An antibody Fv against a HepT-like domain protein

The starting design is an antibody Fv that sits across helices and an adjoining loop of a HepT-like domain-containing protein from Moorellaceae. All structures here are computed, and every gain, loss or lack of change is an estimate rather than a measurement.

Target: MKKKTGDDFYLDSVALNLHSFYTAIEKIFEMIADAVDQSKPLGENWHQALLQQMASEIKLIRPPVISKTTRDELDDYRGFRHVVRNVYAFHLSPAKIAPLVESLPELFRRLQVELEGFLEFLEADG

Starting design: VH: QVQLQQSGTELVMPGASVKMSCKASGYTSVEIEFHWVKQRPGQGLEWIGSIESFDGEISHNEKFKGKATLTVDESSSTAYMQLSSLTSEDSAVYFCSRGIPPYRIPDYWGQGTSVTVSS VL: DIVLTQSPAILSVSPGERVSFSCRASQNIGNYLHWYQQRTNESPRLIIKYRKVLASGIPSRFSGSGSGTDFTLSINSVESEDIADYYCQQSSSSTATFGGGTKLELK

Residues are numbered sequentially along each chain, and binder residues are marked VH or VL. In CDR-H3, VH Tyr103 lies among target Pro63, Glu114, Gly117 and Phe118. CDR-H1 and CDR-H2 reach target Lys68, Thr69 and the helix from Glu106 to Val113, while VL covers the loop around target Arg62 and the helix end from Glu120 to Asp125.

The first design, VH Y103L, is predicted to bind worse. The tyrosine packs into its site and hydrogen-bonds to the backbone of target Val65, Glu114 and Phe118. With leucine, the complex cannot be modelled with confidence. A shorter, branched side chain probably cannot stand in for the flat ring.

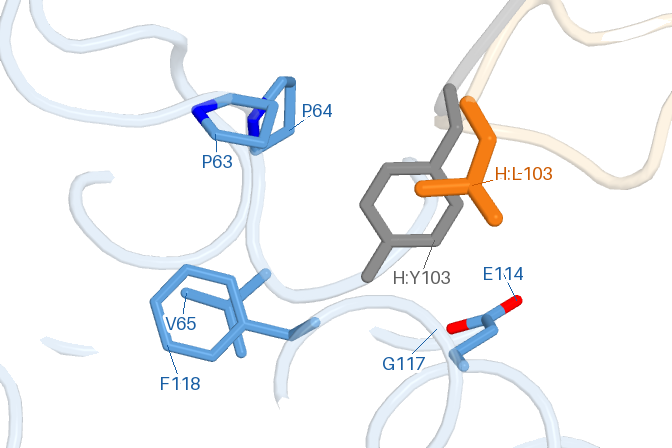
VH Y103L beside target Pro63, Glu114, Gly117 and Phe118, with the old side chain gray, the new one orange and target residues blue. Only one of the repeated predictions is pictured each time, with dashes for its possible hydrogen bonds; the text follows the consensus of the predictions, so the two can differ.

With VL V53A, predicted affinity is lower. The valine, in CDR-L2, rests against target Glu123 and Ala124, and the alanine design has no reliable placement. Removing two methyl groups plausibly leaves this helix end poorly covered.

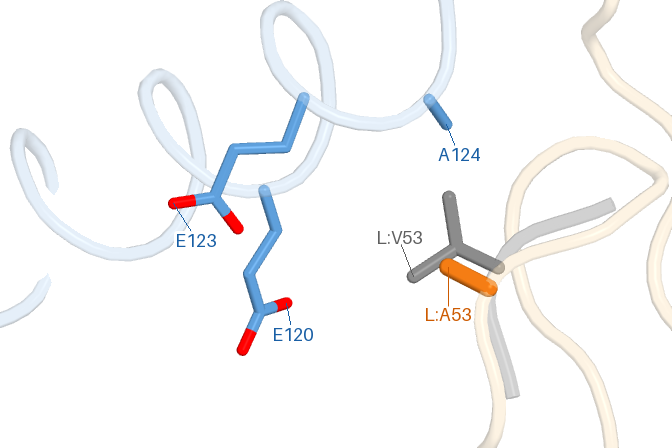
VL V53A near target Glu120, Glu123 and Ala124.

VH V30Y is predicted to be deleterious. The valine of CDR-H1 makes a compact nonpolar contact with target Val113. Tyrosine may be too bulky for that spot, although the resulting model is too uncertain to show a clash.

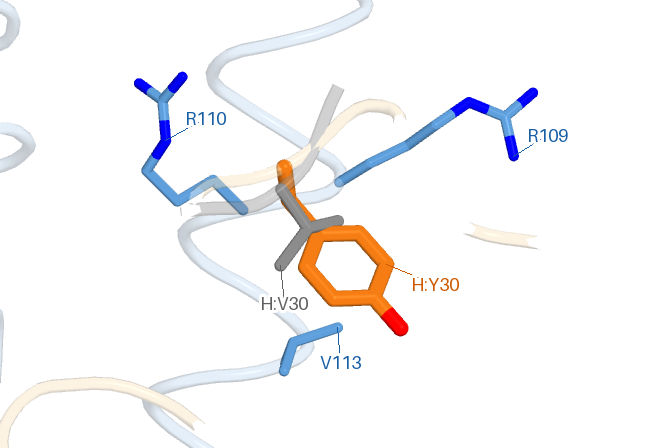
VH V30Y near target Arg109, Arg110 and Val113.

When VL N28L is combined with VL K49R, the modelled interaction gets weaker. VL Asn28 only grazes target Leu60, whereas the framework residue VL Lys49 packs against target Glu120 and forms a salt bridge with it. Arginine keeps the charge but changes its shape and reach. No dependable structure emerges, and either substitution could be responsible.

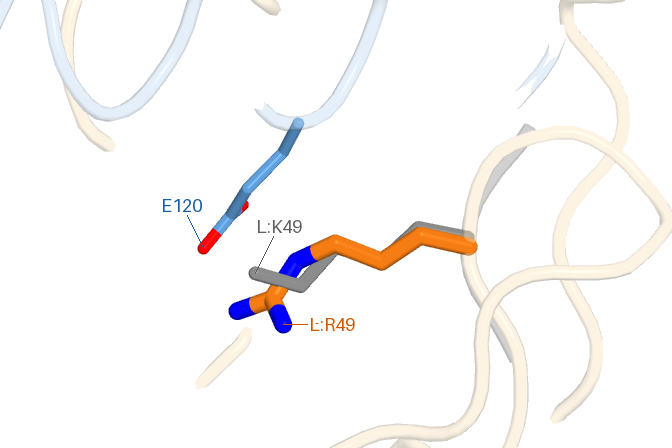
VL K49R beside target Glu120.

VL Y32F is predicted to be beneficial. The CDR-L1 tyrosine hydrogen-bonds to the backbone of target Arg62 and packs against Pro63 and Phe121. Phenylalanine gives up that bond, keeps the packing and extends it to target Leu60 and Arg62, while VL Asn28 also settles against Leu60. This largely nonpolar patch seems to suit a plain ring better than one bearing a hydroxyl. The substitution is carried forward.

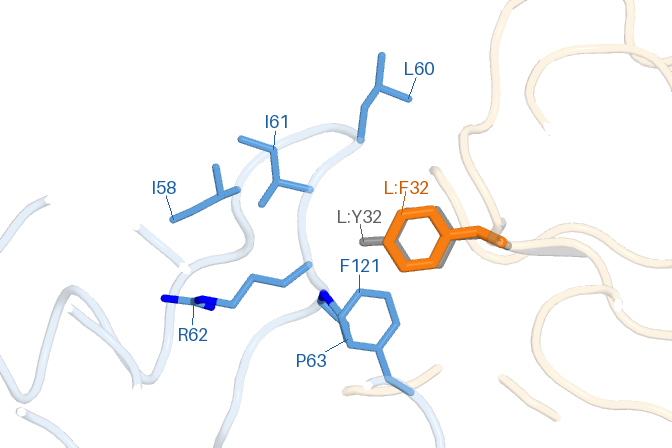
VL Y32F among target Leu60, Arg62, Pro63 and Phe121.

Adding VH Y103F makes the modelled interaction stronger. The ring still lies against target Pro63, Glu114, Gly117 and Phe118, but the tyrosine's hydrogen bonds are gone, as is one from VL Lys52 to the backbone of target Ala124. A buried hydroxyl must shed its water, and its bonds here may not repay that cost. Together with the leucine result, this points to the ring as the useful feature. The design with both phenylalanines becomes the best design so far.

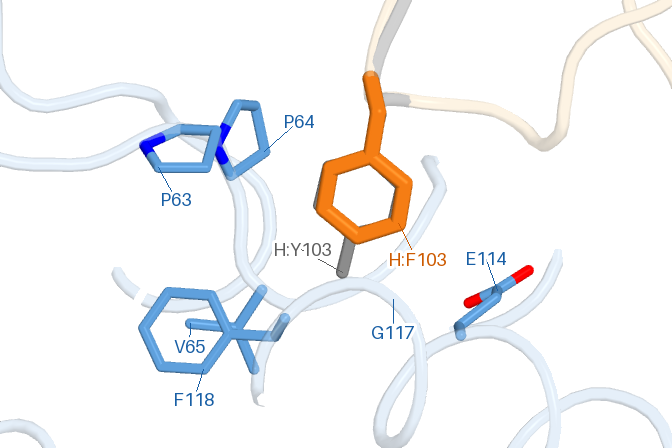
VH Y103F among target Pro63, Val65, Glu114, Gly117 and Phe118.

The next design pairs VH F103I with VL S92N and is predicted to bind much worse. Isoleucine holds no lasting contact where the ring was, and packing is also lost from VH Ile100 to target Val113, VH Pro101 to Ser67 and VL Lys49 to Glu120. The CDR-L3 serine hardly reaches target Glu57 and Leu60, while asparagine hydrogen-bonds to the Leu60 backbone. VH Glu31 gains a bond to the target Thr69 backbone, and VH Glu52 and Asp55 form salt bridges with target Lys68, but these do not compensate. Loss of the ring is the likelier cause, given the leucine result, though neither substitution is tested alone.

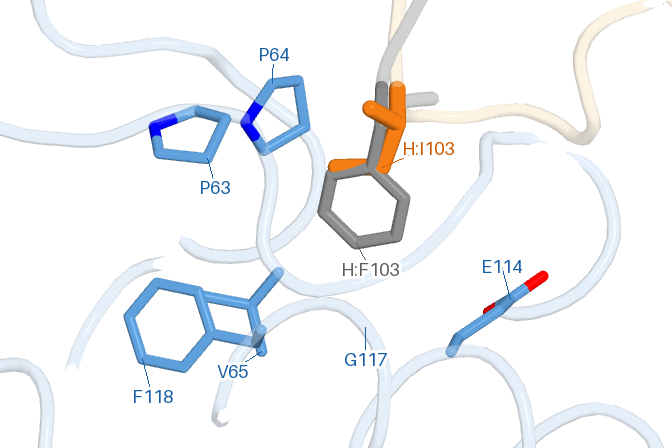
VH F103I near target Pro63, Glu114, Gly117 and Phe118.

VH P101A together with VH F103Y is predicted to be neutral. The CDR-H3 proline packs against target Ser67, whereas alanine only brushes Ser67 and Glu114. The restored tyrosine keeps the ring contacts and regains its backbone hydrogen bonds. Since tyrosine alone is predicted to be less favorable than phenylalanine, the alanine may be offsetting a loss. Neither substitution is kept from this design.

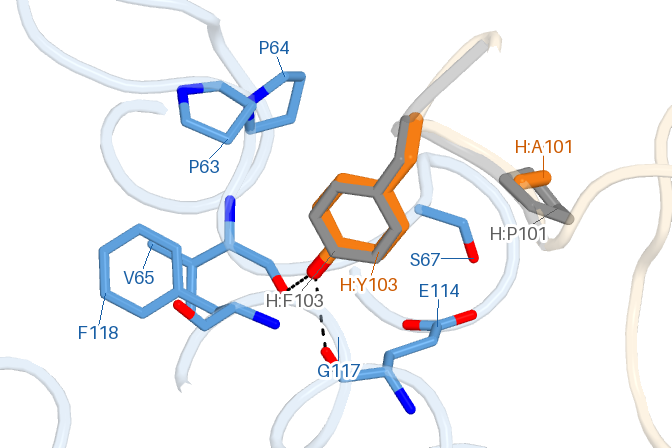
VH F103Y and VH P101A beside target Pro63, Ser67, Glu114 and Phe118.

Predicted affinity is far lower for VH S29I combined with VH F103Y. Like the serine, the CDR-H1 isoleucine touches target Glu106 and hydrogen-bonds through its backbone to Arg110. The tyrosine makes its usual hydrogen bonds but no longer packs against target Glu114, and VH Pro101 parts from target Ser67. A branched nonpolar group may sit poorly among charged neighbors, but the two effects are not separated, and these modest contact changes do not explain so large a drop.

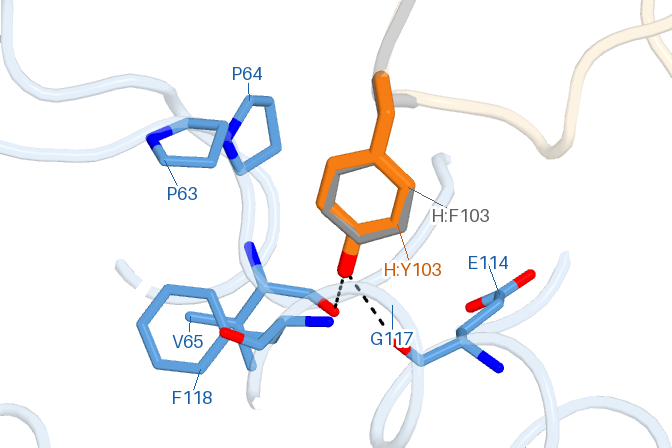
VH F103Y near target Pro63, Val65, Glu114 and Phe118.

VL Y50F gives a weaker modelled interaction. The CDR-L2 tyrosine packs against target Glu120, Phe121 and Ala124, and phenylalanine loses the Ala124 contact. The hydroxyl appears to add useful reach along the helix, even without a hydrogen bond to the target. The same small chemical change can therefore have opposite predicted effects at different sites.

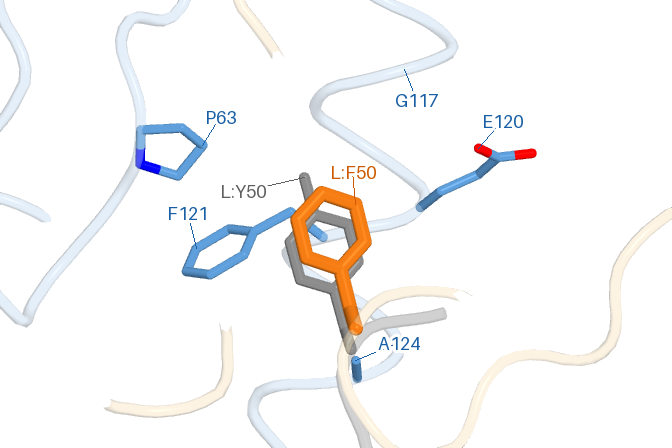
VL Y50F beside target Glu120, Phe121 and Ala124.

A design with VH E31S and VH P101A is predicted to bind better. The CDR-H1 serine keeps the glutamate's hydrogen bond to target Thr69, and the alanine again trades packing on Ser67 for light contact with Ser67 and Glu114. VH Glu52 and Asp55 gain salt bridges with target Lys68, while VL Asn28 loses its packing on Leu60. Smaller side chains may let the VH loops settle more favorably, but neither substitution can be credited alone. The same salt bridges appear in the VH F103I design, so they are no guarantee of a gain. Both substitutions join the best design so far.

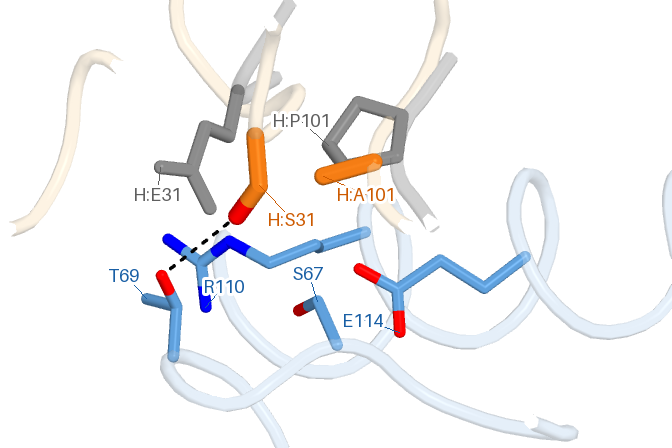
VH E31S and VH P101A near target Ser67, Thr69, Arg110 and Glu114.

VH S29D leaves predicted affinity about the same. The serine touches target Glu106 and hydrogen-bonds to Arg109 and, through its backbone, to Arg110. Aspartate forms a salt bridge with Arg109, but loses the Arg110 bond and brings a negative charge close to Glu106. These effects plausibly cancel, and the serine stays.

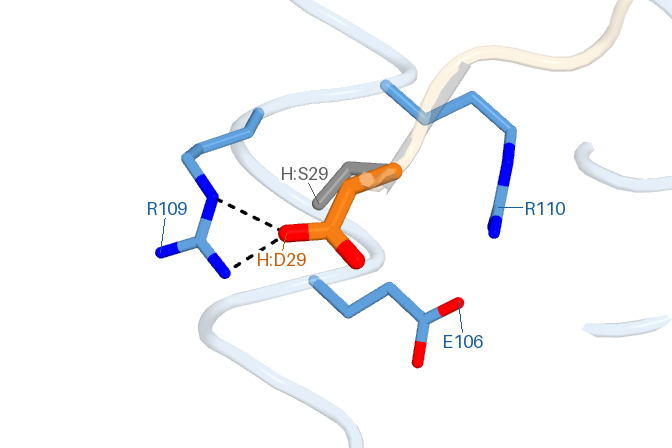
VH S29D among target Glu106, Arg109 and Arg110.

Combining VH S29R with VL Y50L is predicted to be strongly deleterious. Arginine replaces a small hydrogen-bonding residue with a long, positive one beside target Arg109 and Arg110. Leucine removes the ring that covers target Glu120, Phe121 and Ala124. Either could do harm, and with no trustworthy model of the complex their shares remain unknown.

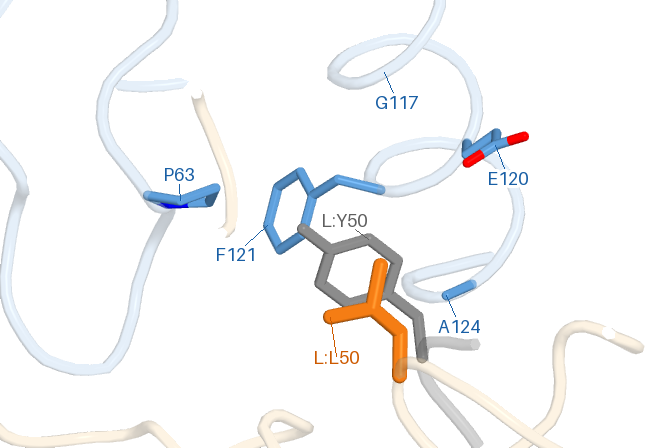
VL Y50L near target Glu120, Phe121 and Ala124.

For VL G30A, the predicted effect is neutral. The CDR-L1 glycine scarcely meets target Leu60, and the added methyl group packs against it. This small contact at the edge of the interface apparently adds little, and the substitution is not kept.

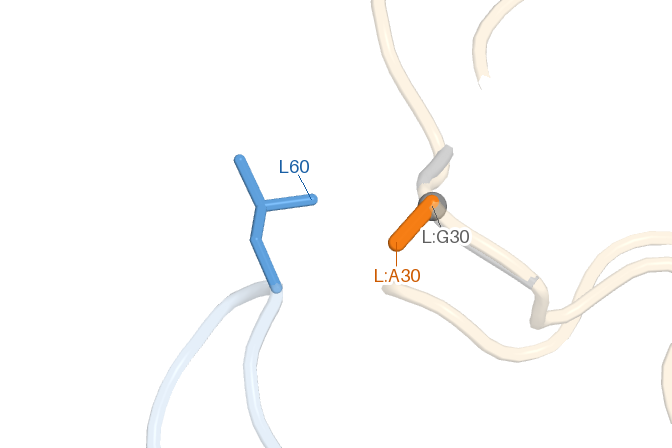
VL G30A beside target Leu60.

The best design overall carries VH E31S, VH P101A, VH Y103F and VL Y32F. It is predicted to bind far better than the starting design, and its interface is modelled with confidence.

Final design: VH: QVQLQQSGTELVMPGASVKMSCKASGYTSVSIEFHWVKQRPGQGLEWIGSIESFDGEISHNEKFKGKATLTVDESSSTAYMQLSSLTSEDSAVYFCSRGIAPFRIPDYWGQGTSVTVSS VL: DIVLTQSPAILSVSPGERVSFSCRASQNIGNFLHWYQQRTNESPRLIIKYRKVLASGIPSRFSGSGSGTDFTLSINSVESEDIADYYCQQSSSSTATFGGGTKLELK

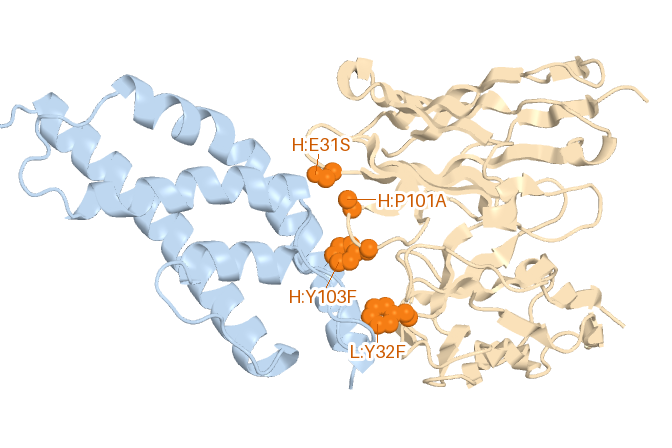
The whole final complex, with the target pale blue, the binder pale orange and the side chains that differ from the start as orange spheres.

The predictions favor a binder that surrounds target Pro63 and the neighboring helix with aromatic rings. Phenylalanine is preferred at VH 103, against target Glu114, Gly117 and Phe118, and at VL 32, against Leu60, Arg62 and Phe121. Tyrosine is preferred at VL 50, where it reaches target Ala124. Valines at VH 30 and VL 53 suit the nonpolar contacts with target Val113 and Ala124.

Around this core, the favored design has small polar residues at VH 29 and 31, alanine at VH 101 alongside that serine at VH 31, and complementary charges. VH Glu52, Asp55 and Glu57 face target Lys68, VH Arg104 pairs with target Glu57, and VL Lys49 pairs with target Glu120. The predictions argue against aliphatic replacements for the ring at VH 103, a bulky ring at VH 30 and trimming VL 50 or 53. Less certainly, they disfavor large side chains at VH 29. An extra hydrogen bond or salt bridge is not in itself a predicted gain on this target, especially when it comes with a loss of packing or a nearby like charge.